Side-chain swaps in a nanobody modelled against an EexN family lipoprotein

The starting design is a 123-residue nanobody (VHH) that sits against a helical surface of its target, an EexN family lipoprotein from Sphingomonadaceae. All structures and binding outcomes here are computed predictions, not measurements.

Target sequence: MRACLPLTAVALALATGACTSEPRGKDHFERHPDELAAVLKACADGTHNVPQECANAADVDILRKARGSLGQ

Starting design: EVQLVESGGRLVRTGGSLRLSCAASGFTSSTKMVGWFRQAPGKEREVVAAIQTRDGSTWHADFVKGRFTISRDNAKNTVYLQMNSLKPEDTAVYYCAALVGESNRNFDVTRYWGQGTQVTVSS

The predicted pose of the binder on its target:
């Protein structure tokens, strides 16, 4: 047994535990347009297995389109 | 087919109040957002407030926050815009609009517009 990663083991354990965290919300996608674009693409491709994030991202996307004067 | 008919626009004095109504028909599960837009002379059309139909959440533009309130009466299929503390810069044609998305896999939207209702705020 190798205890070579106390900092990495803590990060891995925290990441494993954090993988059960809540889906990213609409406020999050509003503040992070790069994440919004990535999730929208993954949902469109059928590769994003977090349906609540797909719903939240779609809601943010349609509001952004409504606010965009050039995008109509 | 989505159809929208606005009513309630008129001349009001600065500081006055006005309630716009949007009678809607033809909404489906694909109707994702309903909102109020406005277009003042010499300006582009801009969203004022919106309701997302999936969860009923509302959004208001910063320039109307605290003064305008969007609401929906699902039983009457009607969307309202309550406008308080009106200013001359609120003078515009107000449009009700529905944004229809086809699916989560295709984020193209189709916009349906009413004919608009004129709101004029005198000083």
């Amino acid at each position: 047994m190798r205890a070579c990663l106390p900092l990495t083991a803590v990060a891995l354990a925290l990441a494993t535990g954090a993988c059960t965290s809540e889906p990213r919300g609409k406020d999050h996608f509003e503040r992070h347009p790069d994440e919004l674009a990535a999730v929208l693409k993954a949902c469109a491709d059928g590769t994003h297995n977090v349906p609540q994030e797909c719903a939240n991202a779609a809601d943010v996307d349609i509001l952004r389109k409504a606010r965009g004067s050039l995008g109509q | 087919e989505v159809q929208l008919v606005e009513s309630g626009g008129r001349l009001v004095r600065t500081g006055g109040s006005l309630r716009l109504s949007c009678a809607a028909s033809g909404f489906t599960s694909s109707t994702k957002m309903v909102g109020w837009f406005r277009q003042a002379p010499g300006k582009e059309r801009e969203v004022v407030a919106a309701i997302q139909t999936r969860d009923g959440s509302t959004w208001h533009a910063d320039f109307v926050k605290g003064r305008f309130t969007i609401s929906r009466d699902n039983a009457k299929n009607t969307v309202y815009l309550q406008m308080n503390s009106l200013k001359p810069e609120d003078t515009a044609v107000y449009y009700c609009a529905a944004l229809v998305g086809e699916s989560n896999r295709n984020f193209d939207v189709t916009r349906y517009w009413g004919q608009g209702t004129q709101v004029t705020v005198s000083s």

Numbering runs sequentially along each chain. The binder's Lys32, Met33, Leu99 and Val109 gather around target Ile62, with Met33 also reaching target Leu63 and Leu99 reaching target Ala66. In CDR2, Gln52, Arg54, Asp55 and Ser57 form a polar network around target Lys26 and Asp59. Each design is compared with the baseline, the best design up to that point.

1. Q52Y with W59R, both in CDR2, is predicted to be detrimental to binding relative to the starting design. Originally, Gln52 hydrogen-bonds to target Lys26 and the Asp59 backbone, while the binder's Trp59 rests on target Leu63 and Arg67. The variant cannot be placed reliably, so its contacts are unknown and neither swap can be singled out. The baseline stands.

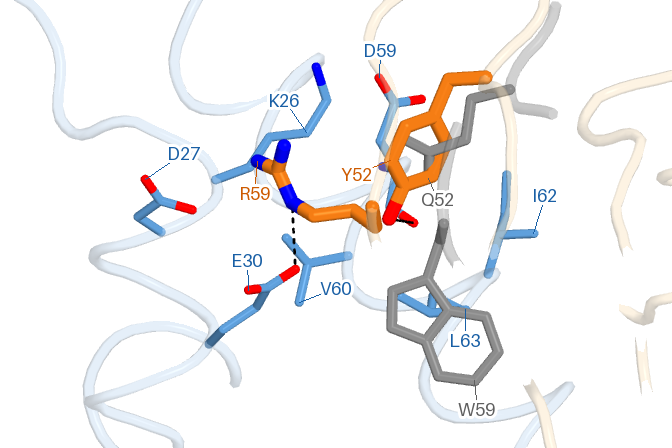
Q52Y and W59R near target Lys26, Glu30, Asp59 and Leu63, with old side chains gray, new ones orange and target residues blue. Only one of the repeated predictions is pictured each time, with dashes for its possible hydrogen bonds; the discussion ignores those that don't recur across predictions.

2. Q52Y with N104Y appears beneficial to predicted binding. Tyr52 trades the glutamine's hydrogen bonds for packing against target Lys26, Asp59 and Leu63. In CDR3, Asn104 only grazes target Ala44 and Ala58, whereas Tyr104 settles against Ala58. The binder's Arg111 also reaches target Leu70. The rings may bury more surface, though their contributions are not separated. Both swaps are carried forward, and W59R becomes the likelier liability in design 1.

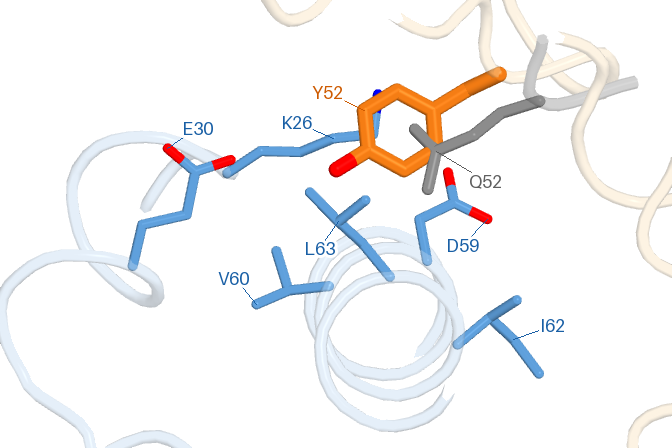
Q52Y beside target Lys26, Asp59 and Leu63.

3. With M33H applied in CDR1, binding is expected to be reduced. Histidine keeps the methionine's contacts with target Ile62 and Leu63, and adds packing and a backbone hydrogen bond at target Asp59. These gains do not explain the decline, but a rigid, polar ring may suit this hydrophobic patch less well than a flexible chain. Met33 stays.

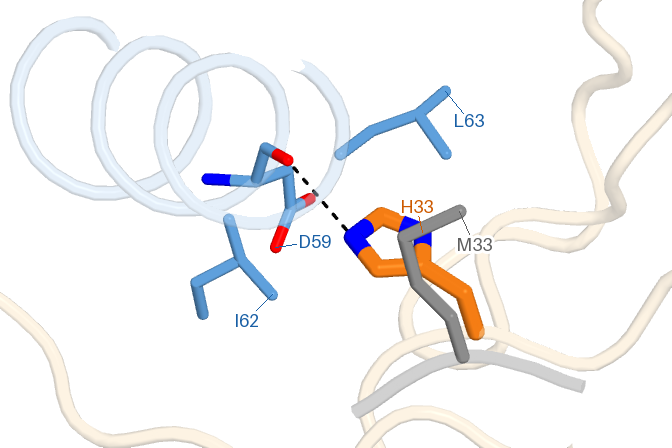
M33H beside target Asp59, Ile62 and Leu63.

4. If Y52F and R111F are engineered into the baseline, the target is predicted to find it a tighter partner. Phe52 keeps the tyrosine's packing partners without the hydroxyl. In CDR3, Arg111 hydrogen-bonds to the target's Lys65 backbone and touches Leu70, whereas Phe111 lies across target Ala66, Ser69 and Leu70. The binder's Trp59 also gains a hydrogen bond to target Glu30. Broader nonpolar packing plausibly helps, and both swaps join the baseline.

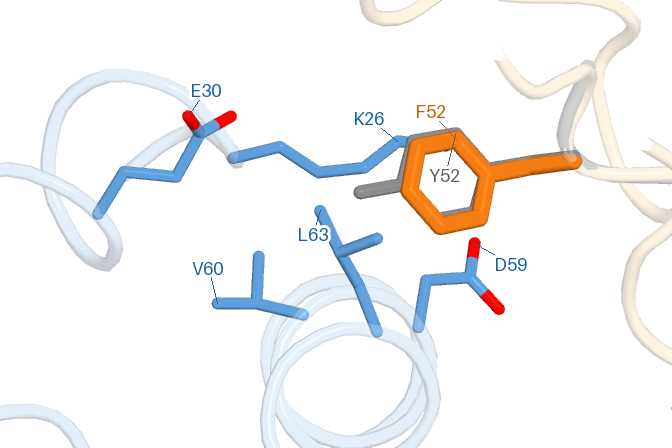
Y52F beside target Lys26, Glu30, Asp59 and Leu63.

5. The variant carrying M33E and L99F is computed to be far less able to bind the target. Met33 and CDR3's Leu99 normally cover target Ile62, Leu63 and Ala66, and no dependable arrangement emerges for their replacements. A charge and a bulky ring may together disrupt this nonpolar patch. Neither is kept.

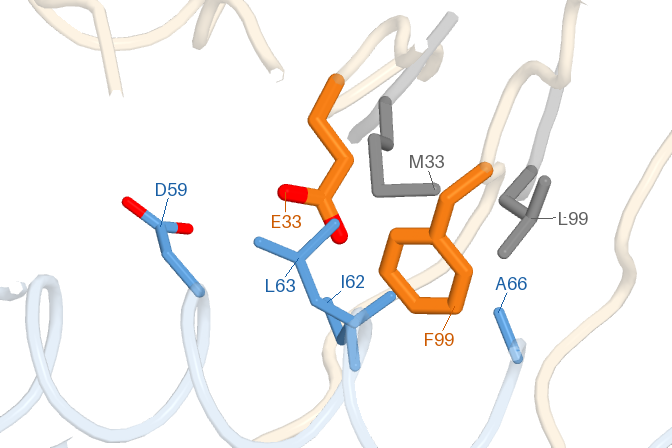
M33E and L99F near target Ile62, Leu63 and Ala66.

6. L99F alone is predicted to be strongly detrimental relative to the baseline. Leucine touches target Ile62 and Ala66, but phenylalanine retains only Ile62. The binder's Phe37 picks up Ala66, while Phe111 loses target Leu70. The ring probably fits this space poorly, which could suffice to explain design 5. Leu99 stays.

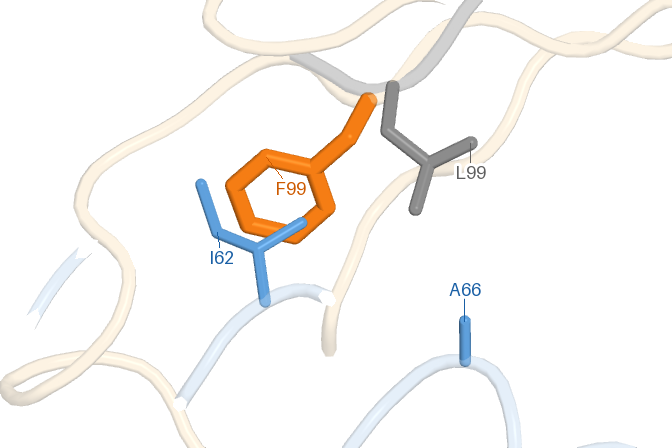
L99F beside target Ile62 and Ala66.

7. K32N with S57T appears detrimental to modelled binding. Asn32 in CDR1 still meets target Ile62, and Thr57 in CDR2 preserves the serine's hydrogen bond to target Lys26. The unchanged contacts offer no explanation, and the pair is dropped.

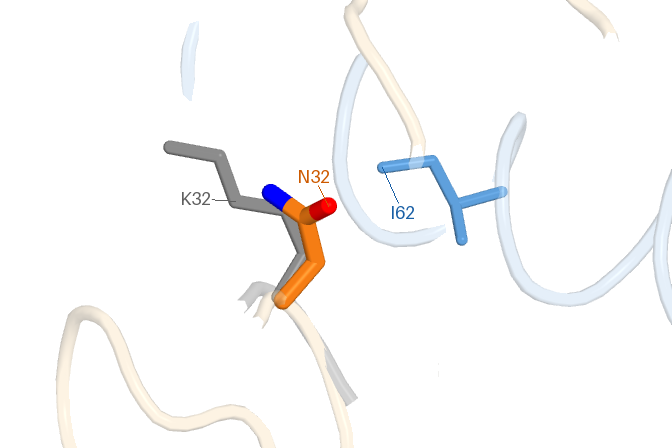
K32N beside target Ile62.

8. With R54I applied in CDR2, predicted binding is roughly maintained. The arginine touches target Ala55, hydrogen-bonds to Asn56 and forms a salt bridge with Asp59, while isoleucine makes no lasting contact. Among other changes, binder Asp55 loses its salt bridge to target Lys26, and Ser57 gains a hydrogen bond to target Asp59. New contacts, and relief of the arginine's repulsion with Lys26, may offset the losses. The baseline keeps Arg54.

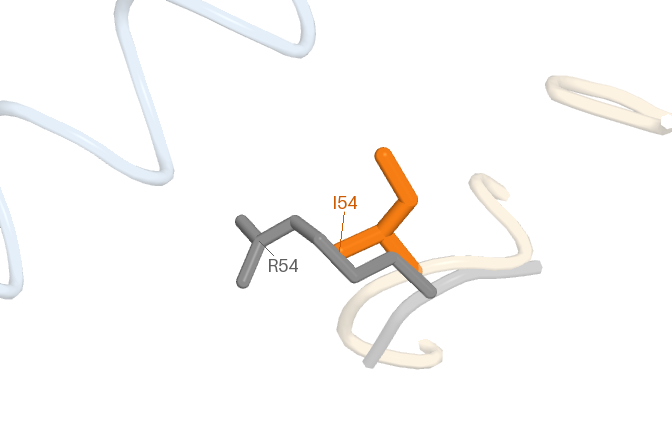
R54I, with the old binder laid onto the new pose and no target residue near enough to draw.

9. If S57T and L99R are introduced, the binder is expected to be a far looser partner. Ser57 normally hydrogen-bonds to target Lys26, and Leu99 sits against target Ile62 and Ala66. The variant has no trustworthy placement. Burying a charge at position 99 is the likelier problem, given that site's sensitivity in design 6, but it is not isolated here. Both swaps are discarded.

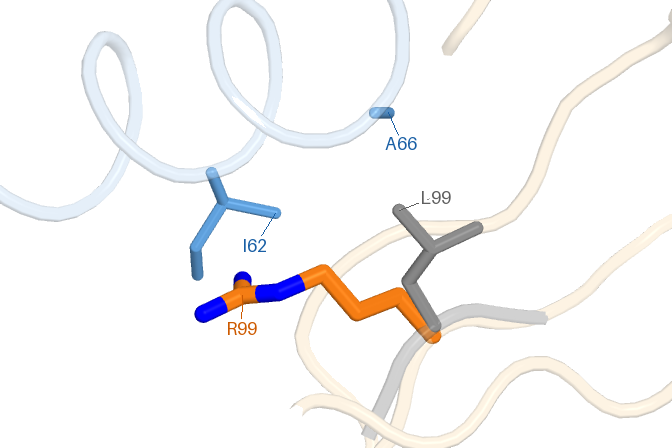
L99R near target Ile62 and Ala66, with the variant laid onto the earlier design's pose.

10. The V109E variant, altered in CDR3, is predicted to be much less able to bind. Valine packs against target Lys65, and glutamate forms a salt bridge with it instead. However, the binder shifts. Despite some new packing, it loses the links from Met33, Arg54 and Asp55 to target Leu63, Asn56 and Lys26, respectively. The new charge pair seemingly cannot repay that disturbance, and Val109 stays.

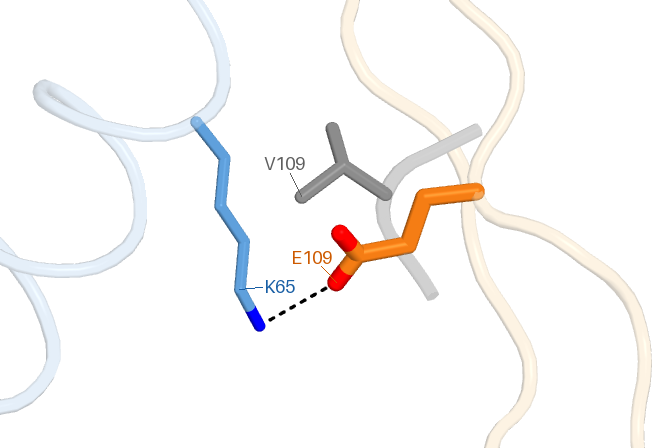
V109E beside target Lys65.

11. K32F with F107P is computed to be strongly detrimental relative to the baseline. Phe32 keeps the lysine's contact with target Ile62, while in CDR3 Pro107 meets target Lys65 in place of Ile62. The binder's Arg54 loses its hydrogen bond to target Asn56, and Phe111 leaves target Leu70. Proline may distort the loop, although K32F could also contribute. Neither is retained.

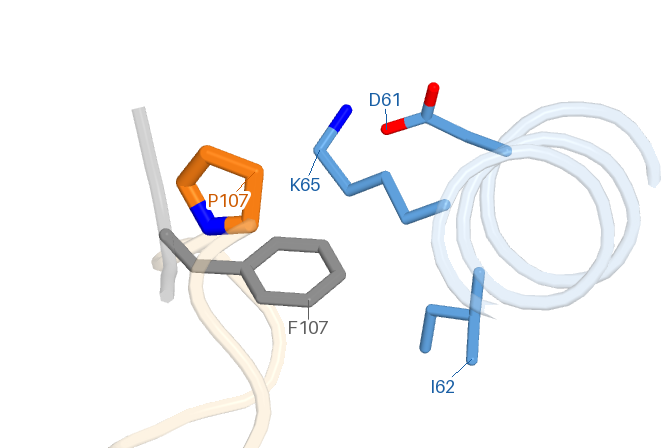
F107P beside target Asp61, Ile62 and Lys65.

12. R105G, in CDR3, appears beneficial to predicted binding. Arginine leans on target Ala44, whereas glycine only brushes target Lys65, and the binder's Tyr104 loses target Ala58. The contacts do not account for the gain. Glycine may let the loop relax, or removing a long, charged side chain may itself help. R105G enters the baseline.

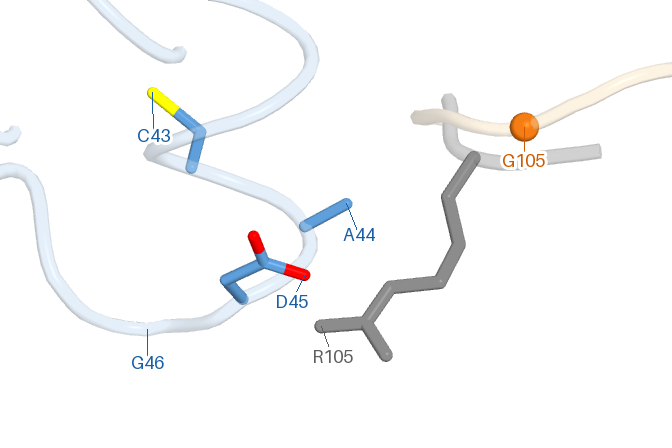
R105G near target Cys43, Ala44 and Asp45.

13. With Y104E applied, binding is expected to be about maintained. Tyr104 now lies against target Leu40, Cys43 and Ala44, while glutamate finds no stable partner. Elsewhere, contacts are exchanged: for example, Phe52 gains target Ile62 as Met33 loses target Leu63. The tyrosine's packing seems dispensable in this setting, but the baseline is unchanged.

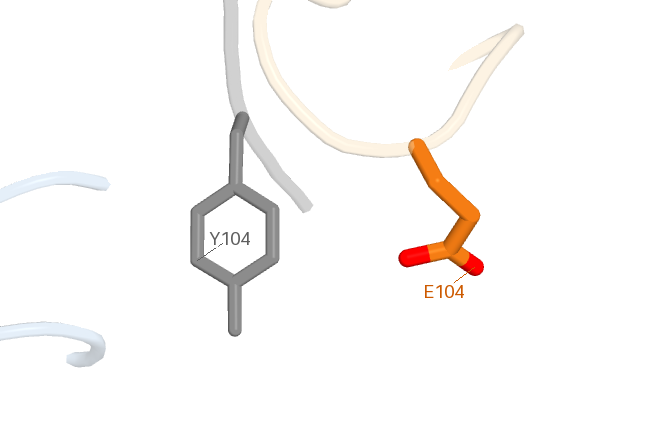
Y104E, with the old binder superimposed on the new pose and no target residue within drawing range.

14. If Y104F and F111Y are engineered into CDR3, the target is predicted to find the binder a looser partner. Phe104 keeps target Cys43 but exchanges Leu40 and Ala44 for Cys54 and Ala58. Tyr111 keeps target Ala66 and hydrogen-bonds to Ser69, but gives up Leu70. Since position 104 tolerates glutamate, lost packing at 111 is the more plausible cause, though untested alone. The pair is dropped.

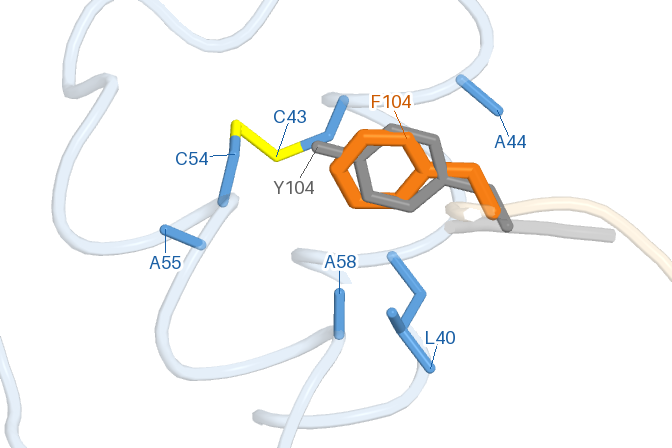
Y104F among target Leu40, Cys43, Ala44, Cys54 and Ala58.

15. The variant with F52H and L99S is modelled as far less able to bind. His52 retains target Lys26 and Asp59 but loses Leu63. Ser99 loses target Ala66 and scarcely reaches Ile62, and the binder's Phe107 comes away from target Ile62 and Lys65. Both swaps strip nonpolar surface from the central patch, so either may be responsible. The baseline holds.

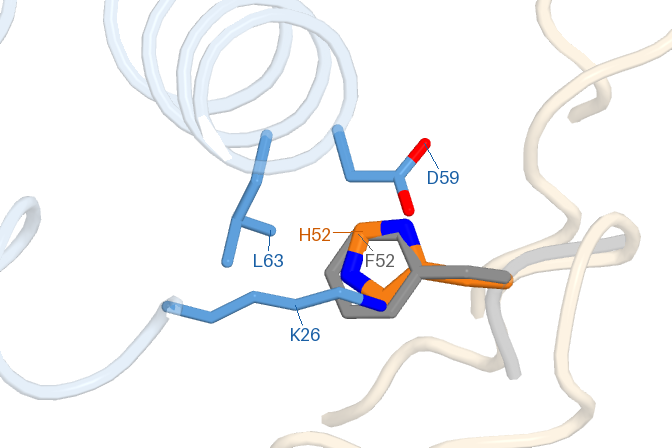
F52H beside target Lys26, Asp59 and Leu63.

16. S57T with F107G is predicted to be about neutral relative to the baseline. Thr57 preserves the hydrogen bond to target Lys26. Gly107 replaces ring packing on target Ile62 and Lys65 with a hydrogen bond from its own backbone to Lys65. The binder's Tyr104 gains target Ala58 and a hydrogen bond to the Cys54 backbone, perhaps compensating. Neither swap is adopted, but the tolerance of S57T here casts suspicion on K32N in design 7.

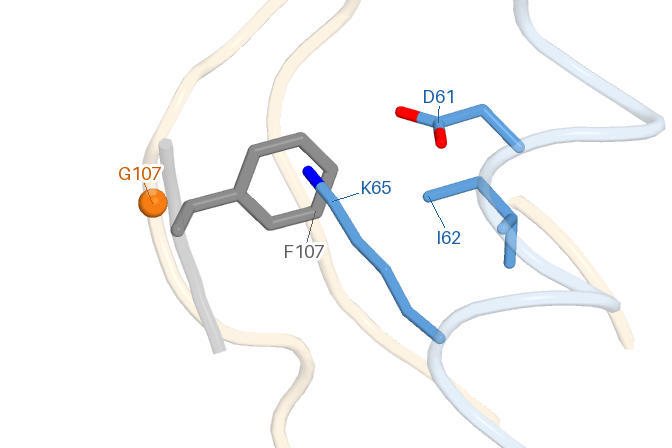
F107G beside target Asp61, Ile62 and Lys65.

The best overall is design 12, which carries Q52F, N104Y, R105G and R111F relative to the start. It is predicted to bind far better than the starting design, and its interface is modelled with confidence.

Final design: EVQLVESGGRLVRTGGSLRLSCAASGFTSSTKMVGWFRQAPGKEREVVAAIFTRDGSTWHADFVKGRFTISRDNAKNTVYLQMNSLKPEDTAVYYCAALVGESYGNFDVTFYWGQGTQVTVSS

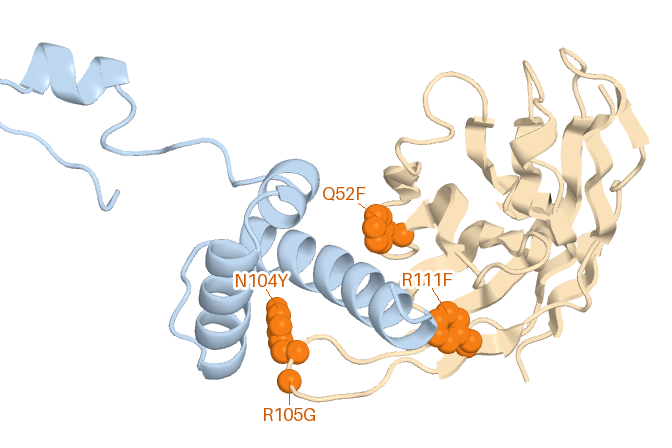
The whole final complex, with the target pale blue, the binder pale orange and side chains that differ from the start as orange spheres.

The predictions favor a binder that covers the target's helical stretch of Ile62, Leu63, Ala66 and Leu70 with well-fitted nonpolar side chains. On the binder, that means flexible methionine at 33, leucine at 99, valine at 109 and phenylalanine at 52 and 111, with Trp59 spanning target Glu30, Leu63 and Arg67. Alongside, binder Asp55 and Ser57 supply polar contacts to target Lys26. Glycine is preferred over arginine at binder position 105, while 54, 104 and 107 each tolerate a very different residue.

The predictions disfavor a bulky ring at binder position 99, histidine at 33 and glutamate at 109. Paired swaps argue more tentatively against polar or charged residues at 99, histidine at 52, arginine at 59, proline at 107, tyrosine at 111 and replacing Lys32. On this target, an added hydrogen bond or salt bridge is not expected to make up for a poorer nonpolar fit.